Designing a minibinder for UPF0311 protein SAMN03080599_02061

The target is UPF0311 protein SAMN03080599_02061 from Eubacteriales.

Target sequence: MMLETDLIMTLKVDIGAHQIVGDTVKGHLKVIPITGGSFEGPGMKGRVIPGGADWNSLIGGKLRHVFAKYTIETDDGELISIENEGYGEDTEPKPFIRTVPRFTVREGSPYDYLRSGVFVGSLKKGDGEFVEIQIFKLR

Starting binder sequence: SDSFMDRLYEELKKDGFDDDDIVIILELFQKFMESGDERYLAMLIIFLYALNPDNAEEILEFIFAEAARRSADGDGSSSRRLH

Co-folded model of the target and the binder:
Amino acid sequence: MMLETDLIMTLKVDIGAHQIVGDTVKGHLKVIPITGGSFEGPGMKGRVIPGGADWNSLIGGKLRHVFAKYTIETDDGELISIENEGYGEDTEPKPFIRTVPRFTVREGSPYDYLRSGVFVGSLKKGDGEFVEIQIFKLR
Amino acid sequence: SDSFMDRLYEELKKDGFDDDDIVIILELFQKFMESGDERYLAMLIIFLYALNPDNAEEILEFIFAEAARRSADGDGSSSRRLH
């Protein structure tokens, strides 16, 4: 049986200047501010709220670890908190990073369905100061 | 969390993983075993595939085979034949 997925959203996440922390025991760390953006998917669309960031480490010169925390706001005014963590090999001109996002919403949210199931993400650096993210739900 | 984790550590070292990678593998696996939260399993799979795509499935199968043996043995450390 093939693994089946449903696309639930596509995000364009605007990023700011990299804040280089430098070499640490967990790799070469930089913090990448999230400055805005947009998202869209079946049954929802809206904006990325500025103020989050990605803690981004290059481990052993080859393995990229990402951990982003930020909030999105739907056009109907609901807030969704996102933690998006993943890994990718940093050897391609456009490294392909896979993630496992976690969503948090208020009790009673119309988006409460985001709290259950397993989601996977695919992250690519865009042609400008942004990253593109597709998030899929595993069936 | 004891001799099973030590054995898994040594097998991963033998397969060429460095200590930092092994710590991540064991932490993710332990979190999955303790919580049942499949998101930790998904992260473990992603991590193994990023590090060693050729052997990731074999390593994952090994980890779960050893966990199943430990479960069948209870908390005792007795050898049992694989099926």

All structures and outcomes described here are computed predictions, and none has been measured in an experiment.

What happens when the starting binder receives M43N, in its third helix?

Prediction: This change is predicted to destabilize the complex. The binder's M43 lies against the target's strand residues E85, G86, Y87 and V100, whereas the asparagine candidate has no reliable bound position. A short, polar side chain probably cannot cover this patch as the long, nonpolar methionine does. The starting design remains the running best.

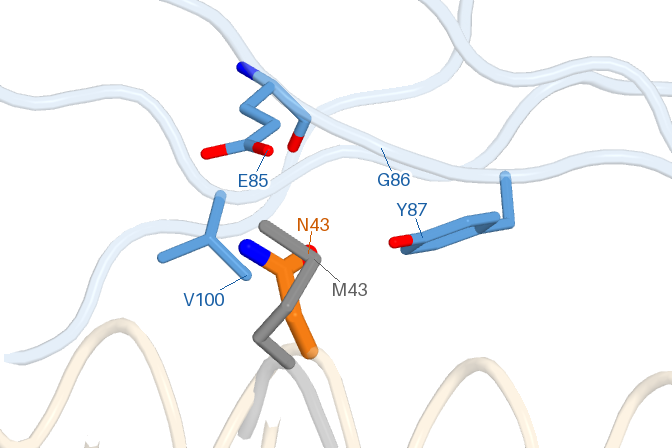
M43N near the target's E85, G86, Y87 and V100, with the old side chain in gray, the new one in orange and target residues in blue. Here and below, any dashes link polar atoms that lie close in one sampled model; the text follows the consensus of the predictions, so the two can differ.

How does E38Y, earlier in the same helix, affect the binder?

Prediction: Tyrosine is predicted to destabilize the complex and is not kept. The binder's E38 only grazes the target's V118, and after the change the model cannot place the binder with confidence. A rigid aromatic ring may be awkward here, but so light a contact does little to explain the loss.

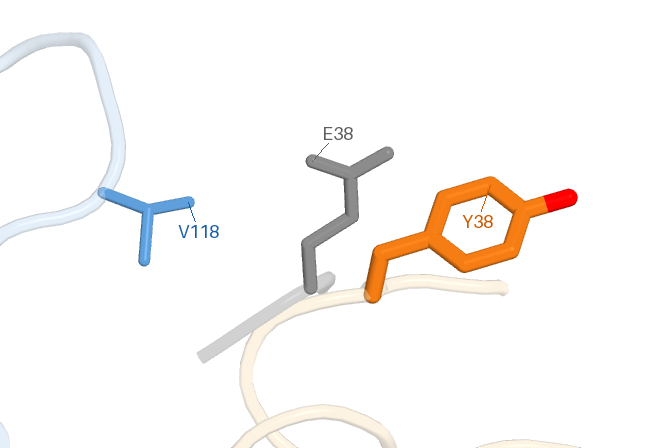
E38Y beside the target's V118, with the candidate laid onto the earlier design's pose.

What does L51E, farther along helix 3, do?

Prediction: The added charge is predicted to destabilize the complex, so leucine stays. The binder's L51 has no consistent target contact in this design, yet the glutamate candidate lacks a dependable pose. The contacts offer no explanation, though a charge may be unwelcome near the target's nonpolar L63.

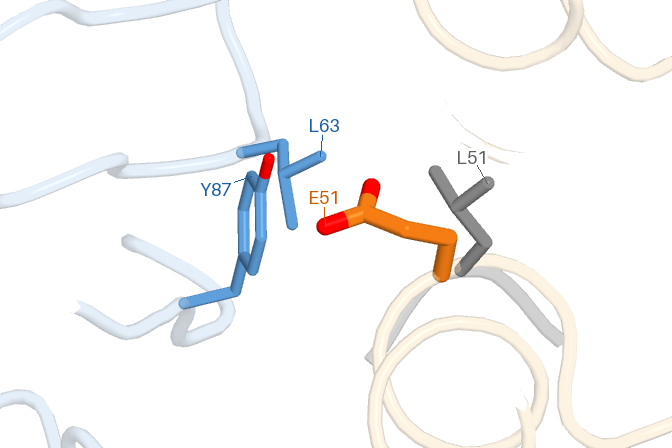
L51E near the target's L63 and Y87, with the candidate overlaid on the earlier design's pose.

How does the binder respond to R39M, also in helix 3?

Prediction: The candidate is predicted to destabilize the complex and is set aside. The binder's R39 rests against the target's V100 and R102, bringing two positive charges close together. Methionine removes one of them while remaining long, but no confident arrangement emerges. Removing the charge is apparently not enough.

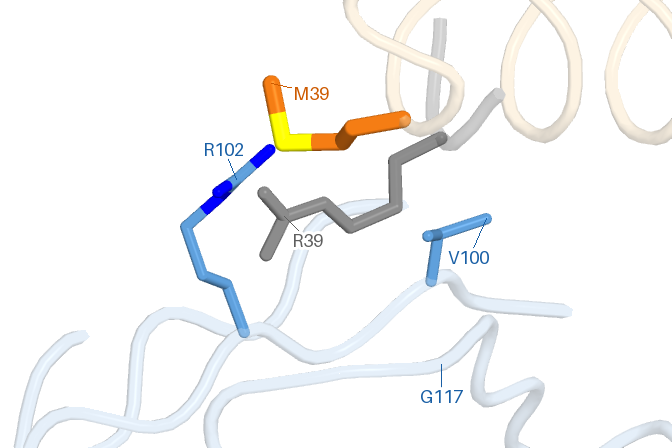
R39M with the target's V100, R102 and G117.

What follows from I24G, in the binder's second helix?

Prediction: Glycine is predicted to destabilize the complex, leaving the running best unchanged. The binder's I24 just brushes the target's Y87, and without its side chain the binding position becomes uncertain. Glycine tends to loosen helices, so the cost may come from the binder's own fold as well as from the contact.

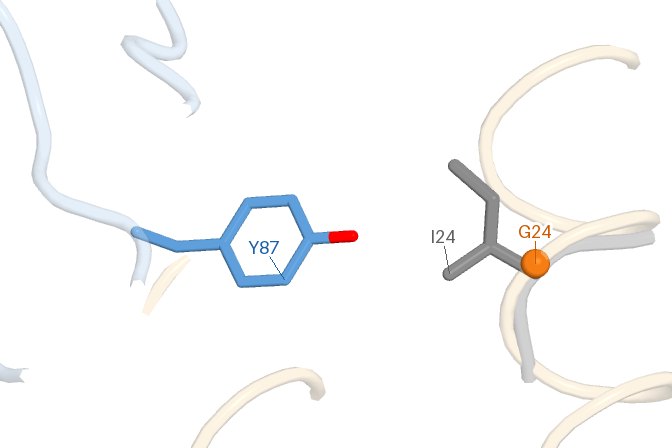
I24G beside the target's Y87, with the candidate superimposed on the earlier design's pose.

What if the binder receives R39S?

Prediction: This change is predicted to stabilize the complex greatly, and the candidate becomes the running best. Where arginine pressed on the target's V100 and R102, serine only lightly touches these two residues, G117 and V118. Elsewhere, the binder's A50 gains packing against the target's G88, while the binder's A42 eases away from the target's V100. Since methionine also removes the charge and fares poorly, serine's small size or polarity probably matters, perhaps by letting the helix settle differently on the strands.

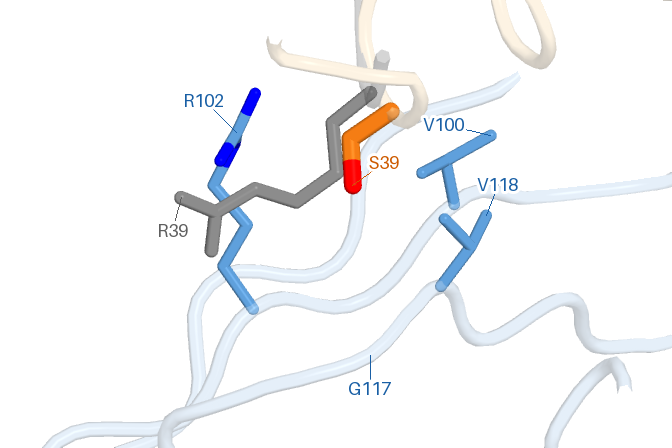
R39S among the target's V100, R102, G117 and V118.

With R39S in place, what is the effect of E38G?

Prediction: The stability of the complex is predicted to stay about the same. Like the glutamate it replaces, glycine makes only marginal contact with the target's V118, suggesting that this binder side chain contributes little. The running best keeps E38.

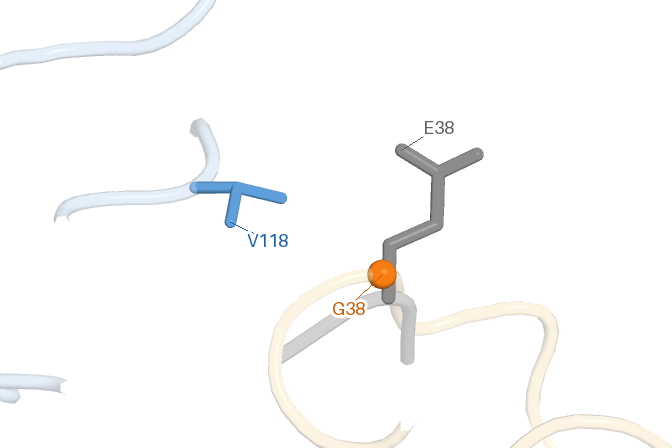
E38G next to the target's V118.

How does A42H, in helix 3, fare?

Prediction: Histidine is predicted to destabilize the complex severely and is dropped. The binder's A42 sits in light contact with the target's V100 and V118, while the histidine candidate has no trustworthy pose. A larger, polar ring is probably a poor match for the space beside two valines.

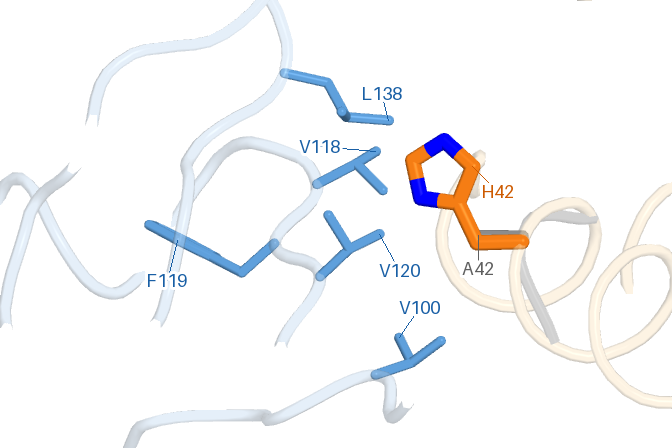
A42H near the target's V100, V118, F119, V120 and L138, with the candidate laid onto the earlier design's pose.

What does the running best make of M43Y?

Prediction: The change is predicted to destabilize the complex greatly, so methionine stays. The binder's M43 spans the target's E85, G86, Y87 and V100, but with tyrosine the model finds no convincing placement. Taken with the asparagine candidate, this suggests that the patch needs both reach and flexibility, which a stiff ring cannot supply.

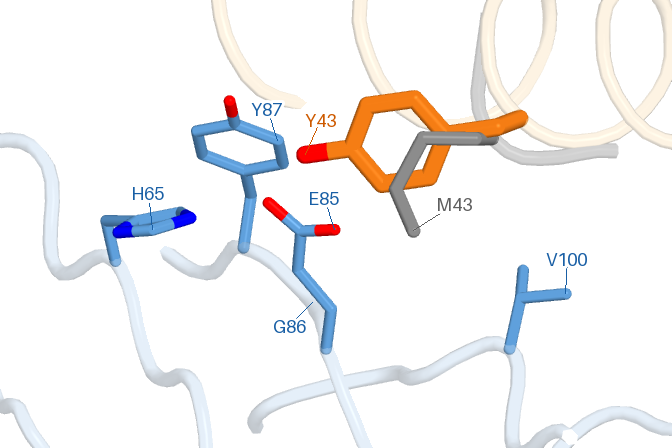
M43Y near the target's H65, E85, G86, Y87 and V100, with the candidate overlaid on the earlier design's pose.

What happens with I46L, one helical turn farther on?

Prediction: Leucine is predicted to destabilize the complex sharply and is not carried forward. The binder's I46 nestles against the target's Y87, R98 and T99, and the swap leaves the binding position unresolved. The two side chains are equally large and nonpolar but branch at different atoms, so shape is the likely issue.

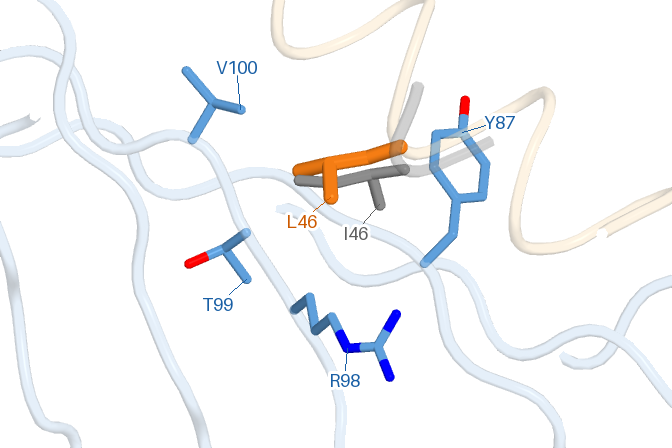
I46L with the target's Y87, R98, T99 and V100.

What comes of F47V at the neighboring position?

Prediction: Valine is predicted to stabilize the complex, and it joins R39S in the running best. The binder's phenylalanine lies against the target's L63 and Y87, whereas valine keeps only Y87. The binder's A50 also loses its packing on that tyrosine, but the binder's D21 gains a salt bridge to the target's K62. The smaller side chain may allow a shift that brings those opposite charges together.

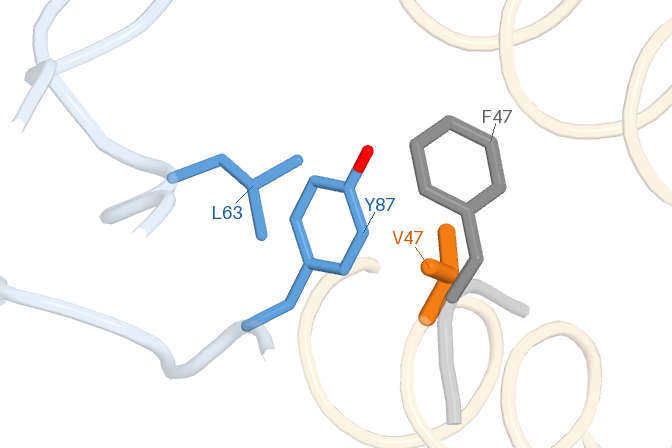
F47V beside the target's L63 and Y87.

How does A42S affect this running best?

Prediction: Serine is predicted to destabilize the complex strongly, so alanine is retained. The binder's A42 just reaches the target's V100 and V118, and the serine candidate cannot be placed reliably. Serine is only slightly larger, so bulk alone is unlikely to explain both this and the histidine outcome. Both bring polar groups to a nonpolar spot, and both favor a helix less than alanine does.

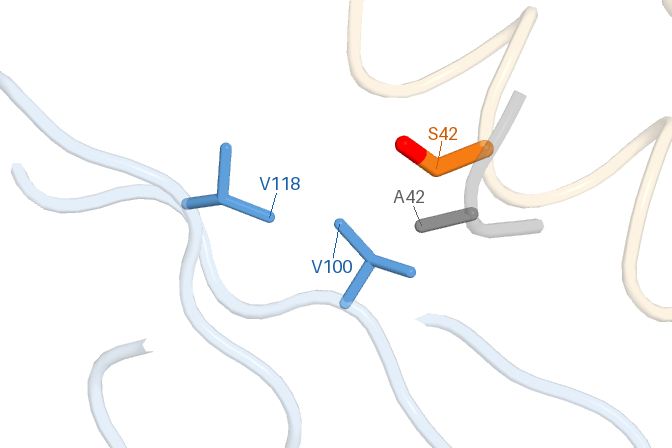
A42S near the target's V100 and V118.

What is the result of L51V?

Prediction: This candidate is predicted to stabilize the complex and becomes the running best, carrying R39S+F47V+L51V. By this stage the binder's L51 leans on the target's L63, and valine does the same, so the contacts do not explain the gain. Unlike the glutamate tried earlier, valine stays nonpolar, and its compact shape may fit more comfortably than leucine.

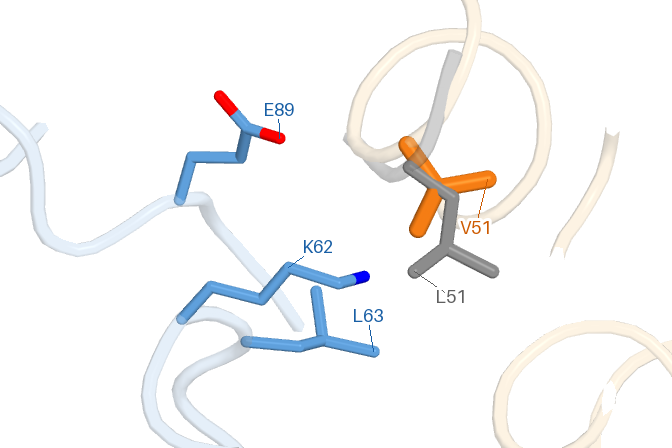
L51V with the target's K62, L63 and E89.

What does E38L do to the binder?

Prediction: Leucine is predicted to leave the stability of the complex essentially unchanged, and E38 stays. Both side chains merely skim the target's V118. With glycine also neutral, this binder position seems fairly tolerant, although tyrosine was unfavorable in the starting design.

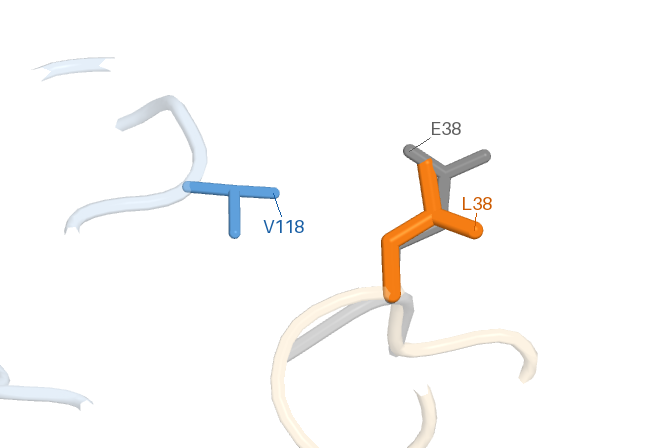
E38L next to the target's V118.

What happens when the running best receives M43K?

Prediction: Lysine is predicted to destabilize the complex and is not adopted. It keeps methionine's packing on the target's E85 and V100 and adds a salt bridge to E85, but loses the target's G86 and Y87. Meanwhile, the binder's S39 gains a hydrogen bond to the target's R102, and the binder's A42 packs against the target's V100. These additions apparently fail to compensate for methionine's broader, uncharged coverage of the patch.

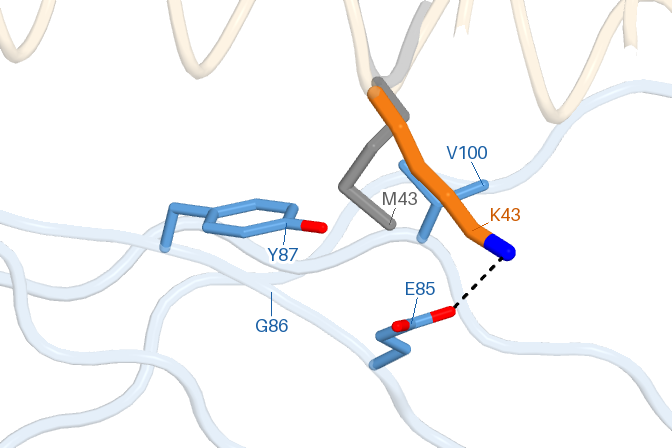
M43K with the target's E85, G86, Y87 and V100.

How does D21W, in helix 2, turn out?

Prediction: Tryptophan is predicted to destabilize the complex greatly and is discarded. The binder's D21 forms a salt bridge with the target's K62, while tryptophan instead lies across the target's I59, K62 and L63. The binder's D18, in the preceding loop, loses its own salt bridge to that lysine too. The new packing seems a poor trade for two charge pairs.

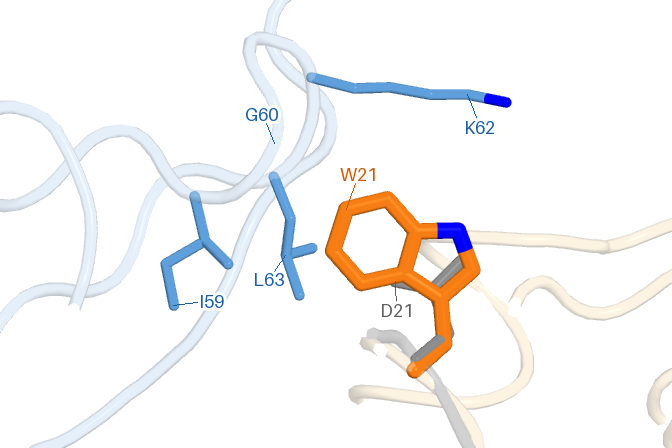
D21W among the target's I59, G60, K62 and L63.

The best design overall carries R39S+F47V+L51V. It is predicted to form a far more stable complex than the starting binder, and its interface is modelled with confidence.

Final binder sequence: SDSFMDRLYEELKKDGFDDDDIVIILELFQKFMESGDESYLAMLIIVLYAVNPDNAEEILEFIFAEAARRSADGDGSSSRRLH

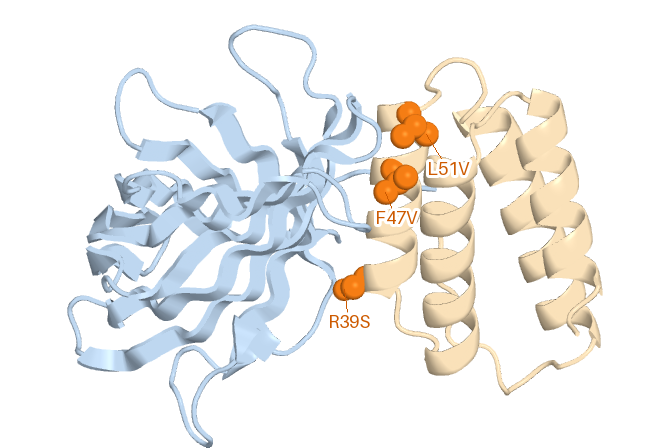
The whole final complex, with the target in pale blue, the binder in pale orange and the side chains that differ from the start as orange spheres.

For this target, the predictions favor a helix that lays closely fitted nonpolar side chains across the strands. Binder position 43 suits a flexible methionine covering the target's E85, G86, Y87 and V100, and position 46 suits isoleucine against the target's Y87, R98 and T99. Compact valines are preferred at binder positions 47 and 51, meeting the target's Y87 and L63, respectively. The binder's I24 adds support at the target's Y87, and its A50 rests on the target's G88. Small residues do best at binder positions 39 and 42, with serine at the first and alanine at the second.

Around this core, the predictions favor acidic partners for the target's positive charges. The binder's D18 and D21 pair with the target's K62, and the binder's D37 pairs with the target's R102, although of these three only D21 was varied. Binder position 38 offers some freedom, accepting glutamate, glycine or leucine.

The predictions argue against long side chains at binder position 39, polar ones at 42, and asparagine, tyrosine or lysine at 43. They also disfavor glycine at 24, tyrosine at 38, leucine at 46 and a negative charge at 51, as well as giving up the salt bridges to the target's K62 in exchange for aromatic packing.